Target, CheY or a CheY-like receiver domain from Flavobacterium: MKDPKLLFYLDDDRDDLTFFKDAAAQLGHLVTTYTNAPDLMLDLNLAAEKPHAIFLDVHMPLVNGEEILAVLKQSNDWKNIPVVMISGAYPKKLVKQYTDSGADYLMKKRSTMPDLKTAIDEALQSLPMTSV

Starting nanobody binder, numbered sequentially along the chain: QVQLQESGGGLVQAGGSLRLSCAASGSTFSIYAIGWYRQAPGKEREFVAGIYFPGVILYADSVKGRFTISRDNDTVYLQMNSLKPEDTAVYYCAASRWLSLLSSEAVDYWGQGTQVTVSS

Predicted complex (target, then binder):
């Protein structure tokens, strides 16, 4: 509550988007949710205010999360926005792939509101201060 | 609908260069990623390079430093330098409405392909 953040979250699962948005709102944050990568990128390109962090779901059938991460991190305009990957599981191979591609944090999906709020708070506290 | 037409393939000796072109026509305003795949005989299609809205470029590791993708309006180019026999393949232009070229299911439009043959 004491430091509101603007967060973007891309996930094709609407229930996960709603659950995350509700948890972050209880922490005092504003979340814009996206079900597709083009809408996310259009808002980033036009936004007067950049998000404090972008959360990306790992498993989306029409959107490769690692590909989107790479696009964000190779953009001169957006590479400094922290990116948090969200997945139900992290085999060691995936941890290395996302870390090598520039992910700033790897967050595991949570099934309860208290666990999700804790996970979001821990993710945000671990991110570097970003100059935009 | 979007139509993609490749050109510029051919036969070249190892170490040589080729420039491929992909002309996109139709309702191209809906395309958020466009680029190149290739398919060698007996292998699956593999991503080569792509340009992603609003202008970010990605390359496969196997072509980094040798290939350069660029765009002029609705035409996308692939400059291929220091060609190797392993680059021999049919090269396909690919376009996506979903900003994803690495998922073949997200590729909405494919060109007909242009053959590149690199002799040793």
């Amino acid at each position: 509550m004491k430091d509101p953040k603007l967060l973007f979250y891309l996930d094709d699962d609407r229930d996960d988007l709603t659950f995350f948005k509700d948890a972050a709102a209880q922490l005092g944050h504003l979340v814009t949710t996206y079900t597709n990568a083009p809408d996310l990128m259009l808002d980033l390109n036009l936004a007067a205010e950049k998000p404090h962090a972008i959360f990306l779901d790992v498993h989306m059938p029409l959107v490769n999360g690692e590909e989107i991460l790479a696009v964000l991190k190779q953009s001169n305009d957006w590479k400094n926005i922290p990116v948090v990957m969200i997945s139900g599981a992290y085999p060691k191979k995936l941890v290395k792939q996302y870390t090598d591609s520039g992910a700033d944090y790897l967050m595991k999906k949570r099934s309860t509101m208290p666990d999700l709020k804790t996970a979001i708070d821990e993710a945000l506290q671990s991110l570097p201060m970003t100059s935009v | 609908q979007v139509q993609l037409q490749e050109s510029g393939g051919g036969l070249v000796q190892a170490g040589g260069s080729l420039r491929l072109s992909c002309a996109a026509s139709g309702s191209t305003f809906s395309i958020y990623a466009i680029g190149w795949y290739r398919q060698a005989p007996g292998k699956e299609r593999e991503f080569v390079a792509g340009i992603y809205f609003p202008g970010v470029i990605l390359y496969a590791d196997s072509v980094k430093g040798r290939f350069t993708i660029s765009r002029d309006n609705d035409t996308v180019y692939l400059q291929m330098n220091s060609l190797k026999p392993e680059d021999t393949a049919v090269y396909y232009c690919a376009a996506s409405r979903w900003l994803s070229l690495l998922s073949s299911e997200a590729v909405d439009y494919w060109g007909q392909g242009t053959q590149v043959t690199v002799s040793s």

All structures and binding effects described here are computed, and none has been measured.

## Mutant 1: positions 99 and 101

Flag on leucine 99 to proline with leucine 101 to serine, both in the binder's CDR3: a large predicted affinity loss. In the starting sequence, Leu99 rests against the target's helical Ala37, Pro38 and Met41, while the backbone of Leu101 hydrogen-bonds to target Glu67. The mutant cannot be placed reliably on the target. Proline restricts the backbone and serine removes hydrophobic bulk, so either could unsettle the loop. Neither is kept.

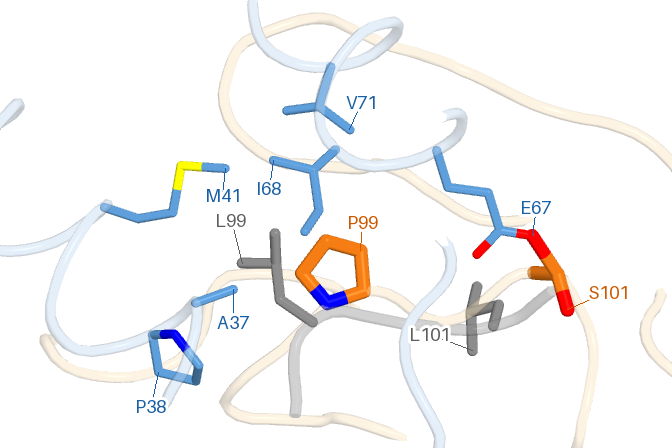
Leucine 99 to proline and leucine 101 to serine near target Ala37, Pro38, Met41 and Glu67, with old side chains gray, new ones orange and target residues blue. Dashes in these pictures mark polar contacts in a single prediction; a bond that most other predictions lack is treated as absent in the text.

## Mutant 2: positions 100 and 101

Engineered into the parent sequence, serine 100 to tyrosine and leucine 101 to phenylalanine sharply loosen predicted binding. The parent hydrogen-bonds to target Glu67 through both Ser100 and the backbone of Leu101. No dependable complex emerges for the mutant, perhaps because adjacent aromatic rings crowd this polar contact. The parent stays.

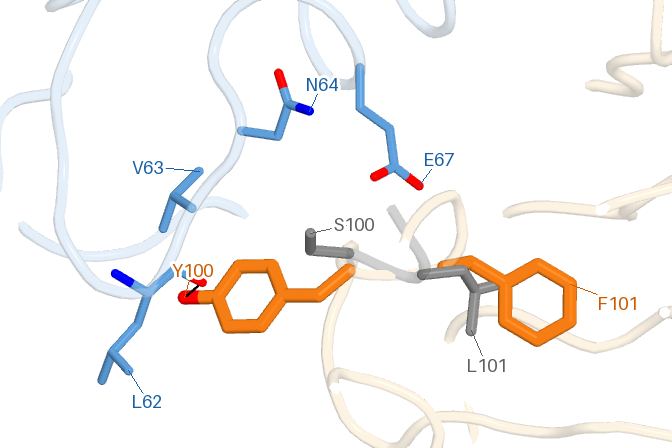
Serine 100 to tyrosine and leucine 101 to phenylalanine beside target Leu62, Val63, Asn64 and Glu67.

## Mutant 3: positions 54 and 57

With proline 54 to glycine and isoleucine 57 to serine in CDR2, predicted binding weakens greatly. The binder's Pro54 lies against target Asn45 and Trp78, whereas Ile57 only grazes target Gln74. The mutant's placement is uncertain. Glycine gives up both the proline ring's surface and its rigidity, a plausible cost, though the serine may also matter. Both mutations are dropped.

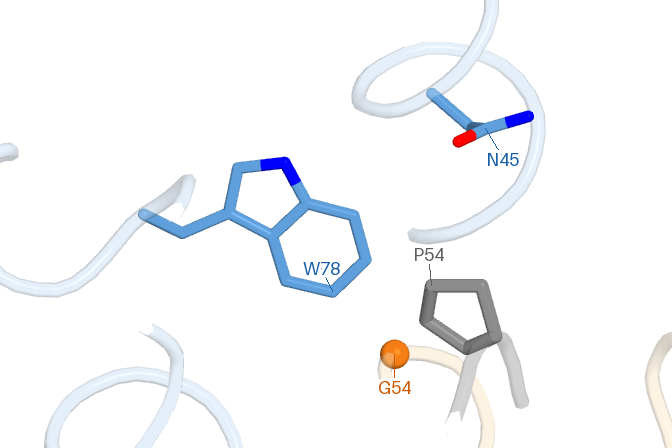
Proline 54 to glycine next to target Asn45 and Trp78.

## Mutant 4: positions 97 and 99

Flag on arginine 97 to lysine with leucine 99 to glutamine, in CDR3: a predicted affinity gain. Lys97 brushes target Pro38, as the arginine did. Gln99 keeps the leucine's contacts with target Pro38 and Met41 but not Ala37, and the binder's Tyr32 leaves target Leu42. These lost contacts do not explain the gain, although they suggest that position 99 need not be wholly hydrophobic. This mutant becomes the parent sequence.

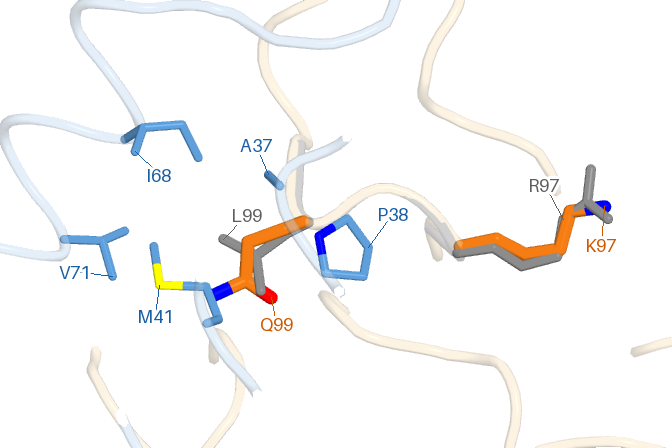
Leucine 99 to glutamine and arginine 97 to lysine near target Ala37, Pro38 and Met41.

## Mutant 5: positions 52 and 56

Introduced into the parent sequence, tyrosine 52 to histidine and valine 56 to methionine greatly loosen modelled binding. In the parent's CDR2, Tyr52 hydrogen-bonds to target Glu67 and leans on Glu67 and Val71, while Val56 sits against Val71, Gln74 and Ser75 of the target. The mutant has no trustworthy bound arrangement. Histidine may be too short to reach the glutamate, and methionine may fit less neatly than compact valine. The parent is retained.

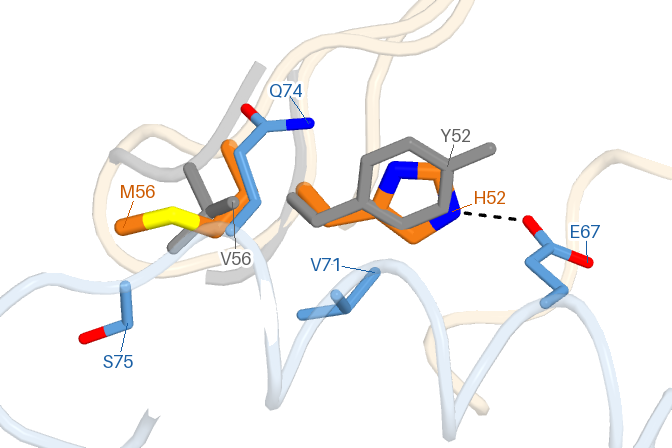
Tyrosine 52 to histidine and valine 56 to methionine facing target Glu67, Val71, Gln74 and Ser75.

## Mutant 6: positions 102 and 107

With leucine 102 to phenylalanine and valine 107 to isoleucine in CDR3, predicted binding improves. Like the leucine, Phe102 lies against target Asn64 and Glu67 and keeps a backbone hydrogen bond to Glu67. Position 107 makes no lasting target contact in either form. The binder's Ser100 gains a hydrogen bond to the backbone of target Leu62, while its Trp98 slips off that residue. The pair may seat the loop better, but their contributions cannot be separated. Both are carried forward.

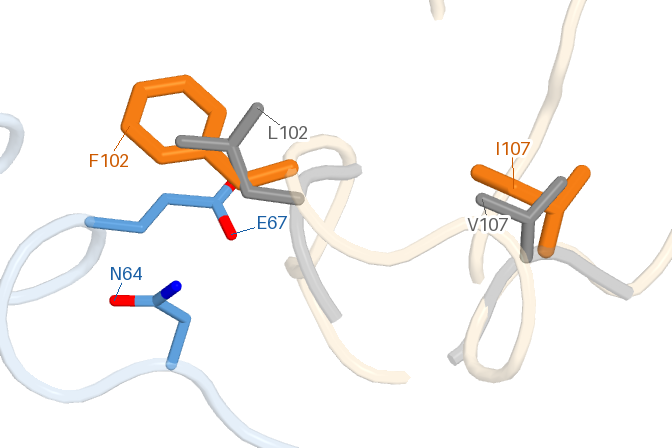
Leucine 102 to phenylalanine and valine 107 to isoleucine, shown with target Asn64 and Glu67.

## Mutant 7: positions 31 and 58

Flag on isoleucine 31 to tryptophan in CDR1 with leucine 58 to arginine in CDR2: a large computed affinity loss. The parent's Ile31 touches target Leu42, and its Leu58 covers target Ala70, Val71 and Gln74. The mutant finds no convincing position on the target. These largely nonpolar helical patches may accommodate a bulky indole or a charged group poorly. Neither mutation is adopted.

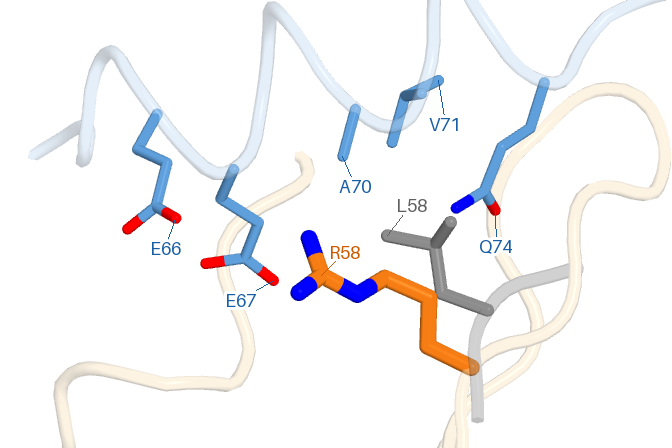
Leucine 58 to arginine near target Glu67, Ala70, Val71 and Gln74.

## Mutant 8: positions 54 and 101

Built into the parent sequence, proline 54 to tyrosine and leucine 101 to phenylalanine markedly loosen predicted binding. Tyr54 keeps the proline's contacts with target Asn45 and Trp78 and adds a hydrogen bond to Asn45. Phe101 retains the backbone bond to target Glu67, and the binder's Ser103 gains a bond to the backbone of target Pro61. However, the binder's Phe53 loses its hold on target Met41, Leu42 and Asn45. The new hydrogen bonds seem not to repay that lost packing, and the parent stays.

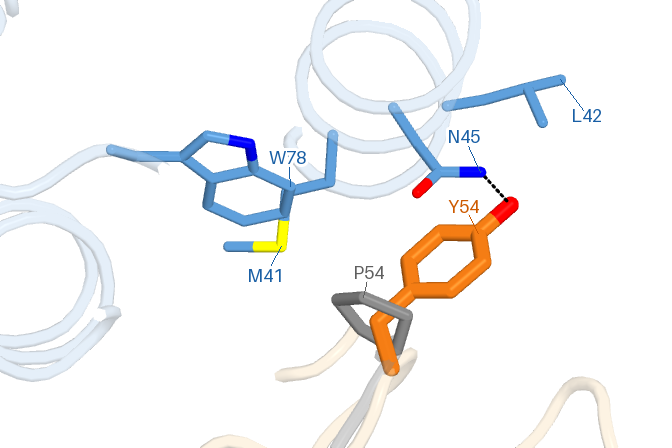
Proline 54 to tyrosine among target Met41, Leu42, Asn45 and Trp78.

## Mutant 9: positions 55 and 103

With glycine 55 to aspartate in CDR2 and serine 103 to leucine in CDR3, modelled binding improves. Neither original residue touches the target consistently, nor does Asp55. Leu103, however, settles against the target's loop at Leu62, Val63 and Asn64. The binder's Trp98 returns to target Leu62, while its Pro54 loses target Asn45. Covering the loop's nonpolar surface is a plausible source of the gain, though the aspartate could contribute indirectly. Both enter the parent sequence.

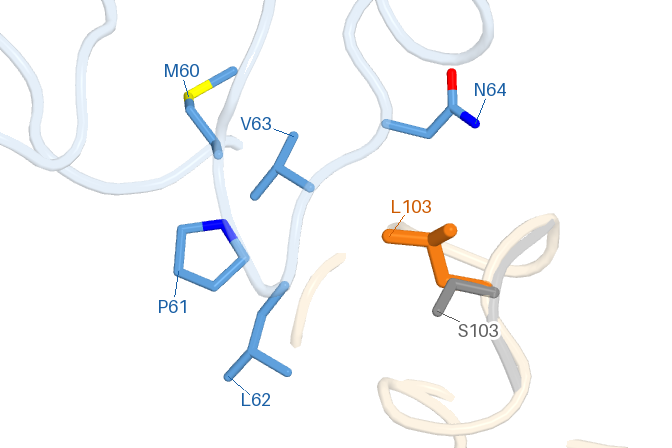
Serine 103 to leucine beside the target loop from Met60 to Asn64.

## Mutant 10: positions 53 and 101

Flag on phenylalanine 53 to isoleucine with leucine 101 to arginine: a steep predicted affinity loss. The parent's Phe53 spans target Met41, Leu42 and Asn45, a patch that isoleucine may be too small to cover. Leu101 bonds to target Glu67 through its backbone, so a positive side chain there need not form a salt bridge. The modelled complex is too uncertain to show new contacts. The parent is unchanged.

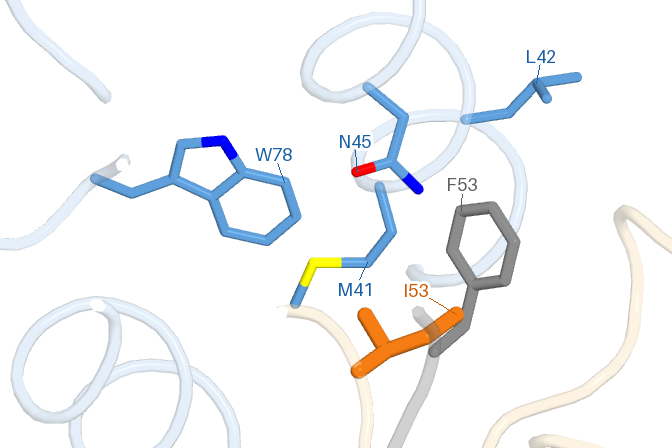
Phenylalanine 53 to isoleucine near target Met41, Leu42, Asn45 and Trp78.

## Mutant 11: positions 57 and 100

Engineered into the parent sequence, isoleucine 57 to threonine and serine 100 to tyrosine loosen predicted binding substantially. Thr57 skims target Gln74, as isoleucine did. Tyr100 reaches target Ala37, Met41, Glu67, Ile68 and Val71, but gives up the serine's hydrogen bonds to Glu67 and the Leu62 backbone. The binder's Gln99 shifts from target Pro38 and Met41 to Leu62, its Trp98 leaves Leu62, and its Tyr32 meets Pro38. Together with mutant 2, this suggests that a small hydrogen-bonding residue suits position 100 better than a ring. Both mutations are discarded.

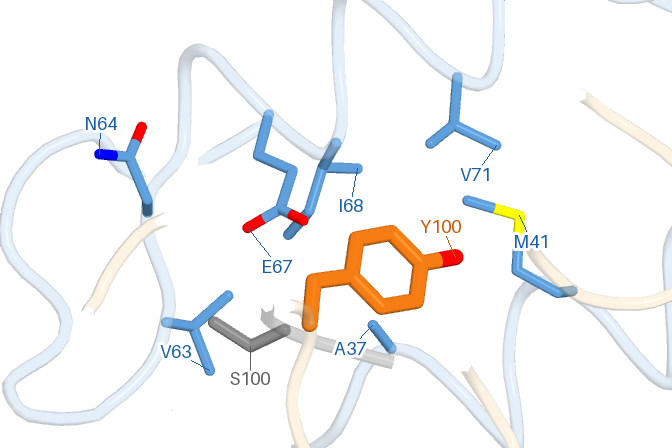
Serine 100 to tyrosine among target Ala37, Met41, Glu67, Ile68 and Val71.

## Mutant 12: positions 54 and 103

With proline 54 to valine and leucine 103 to lysine, computed binding weakens sharply. Val54 keeps the contact with target Trp78 and adds Asn45. Lys103 hydrogen-bonds to the backbone of target Met60 and Pro61 and still touches Val63 and Asn64, but loses Leu62. The contacts alone do not account for so large a drop. Possible costs are stripping water from the lysine's charge and losing the proline's rigidity. The parent stands.

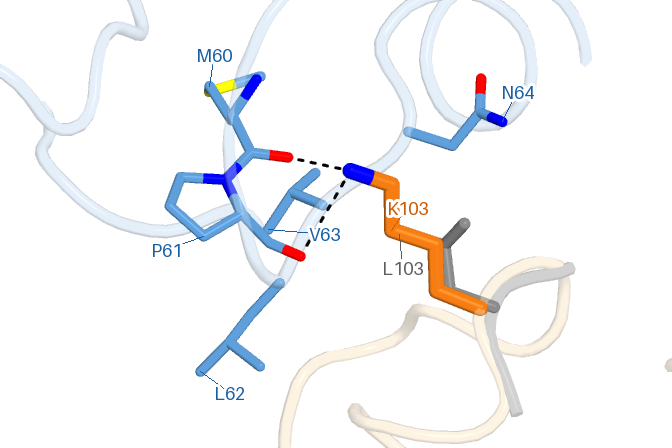
Leucine 103 to lysine along target Met60, Pro61, Leu62, Val63 and Asn64.

## Mutant 13: positions 52 and 101

Flag on tyrosine 52 to phenylalanine with leucine 101 to arginine: a large expected affinity loss. Phenylalanine lacks the hydroxyl through which the parent's Tyr52 hydrogen-bonds to target Glu67, and the mutant has no reliable placement. It is tempting to blame the hydroxyl, but Arg101 also appears in mutant 10 and could be responsible by itself. Neither mutation is kept.

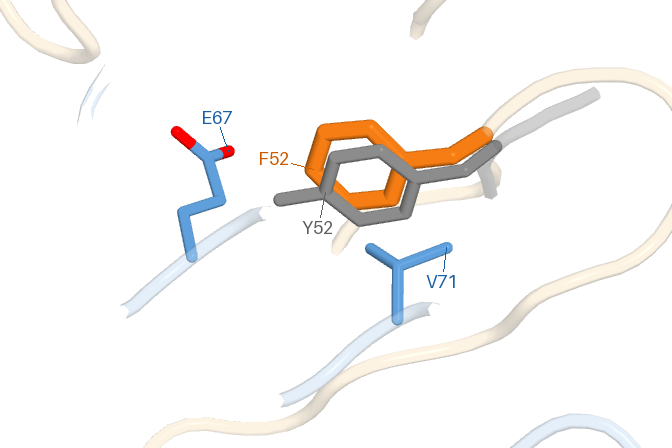
Tyrosine 52 to phenylalanine near target Glu67 and Val71, with the mutant laid onto the parent's bound position.

## Mutant 14: positions 53 and 56

Placed in the parent sequence, phenylalanine 53 to methionine and valine 56 to aspartate strongly loosen predicted binding. No credible complex results. Methionine, like isoleucine earlier, lacks the flat ring that the parent lays across target Met41, Leu42 and Asn45. Aspartate puts a charge where valine meets target Val71, Gln74 and Ser75. Either could disturb the fit of CDR2, and the parent remains.

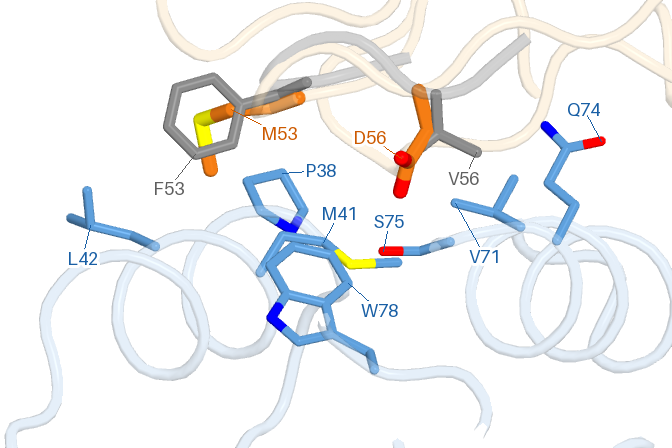
Phenylalanine 53 to methionine and valine 56 to aspartate near target Met41, Leu42, Val71, Gln74 and Ser75.

## Mutant 15: positions 99 and 102

With glutamine 99 to glycine and phenylalanine 102 to arginine, predicted binding weakens considerably. Gly99 loses target Pro38 and Met41 and only grazes Leu62. Arg102 keeps the packing and backbone bond with target Glu67 but loses Asn64. The binder's Tyr32 and Trp98 move onto target Pro38, Trp98 leaving Leu62, and its Phe53 loses target Asn45. The binder's Ser100 gains a backbone-to-backbone bond with target Leu62. This rearrangement apparently fails to replace the lost side-chain packing, so both mutations are dropped.

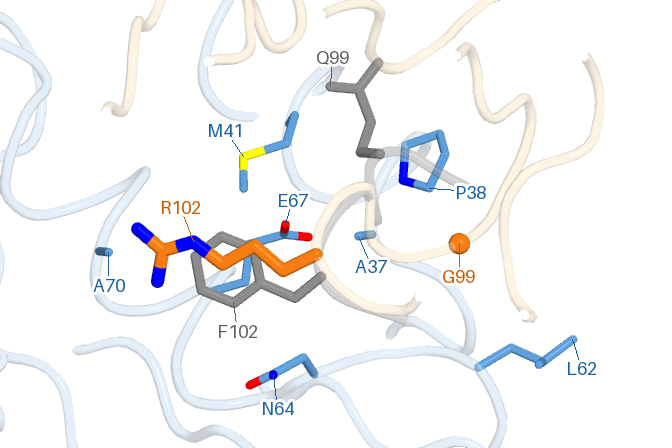
Glutamine 99 to glycine and phenylalanine 102 to arginine near target Pro38, Met41, Leu62, Asn64 and Glu67.

## The resulting design

The best design overall is mutant 9, which carries Asp55, Lys97, Gln99, Phe102, Leu103 and Ile107. It is predicted to bind far better than the starting nanobody, and its interface is modelled with confidence.

Final sequence: QVQLQESGGGLVQAGGSLRLSCAASGSTFSIYAIGWYRQAPGKEREFVAGIYFPDVILYADSVKGRFTISRDNDTVYLQMNSLKPEDTAVYYCAASKWQSLFLSEAIDYWGQGTQVTVSS

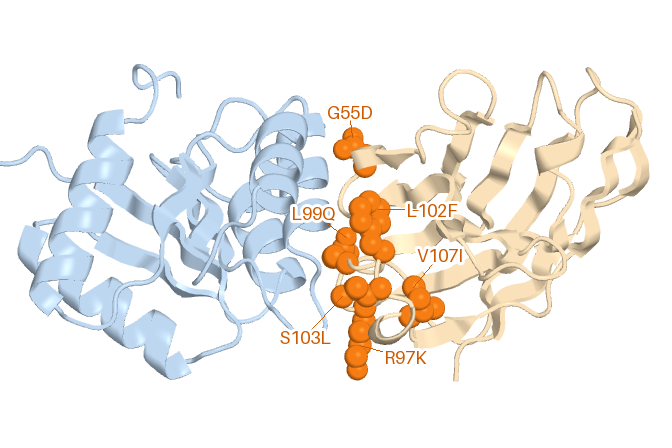
The final complex, with the target pale blue, the binder pale orange and side chains that differ from the start as orange spheres.

## What the predictions favor

Because every mutant pairs two mutations, preferences at single positions are inferences.

The predictions favor a binder that surrounds target Glu67 with hydrogen bonds, from Tyr52, a small Ser100 and the backbones of Leu101 and Phe102. Ser100 also bonds to the backbone of the neighboring target loop at Leu62. That loop appears to suit hydrophobic cover, supplied by the binder's Trp98, Phe102, Leu103 and Ala106.

On the target helix bearing Pro38, Met41 and Leu42, the favored binder residues are an aromatic Phe53, an aliphatic Ile31 and a Gln99 long enough to pack. The helix bearing Val71 and Gln74 suits the binder's aliphatic Val56 and Leu58, while a rigid Pro54 meets target Trp78.

The predictions argue against charges at binder positions 56, 58, 102 and 103, large rings at 31, 54 and 100, and glycine or proline at 99. Every mutant that replaces Tyr52, Phe53, Pro54 or Leu101 fares much worse. New hydrogen bonds or wider contact are not favored when they displace existing packing or the bonds to target Glu67.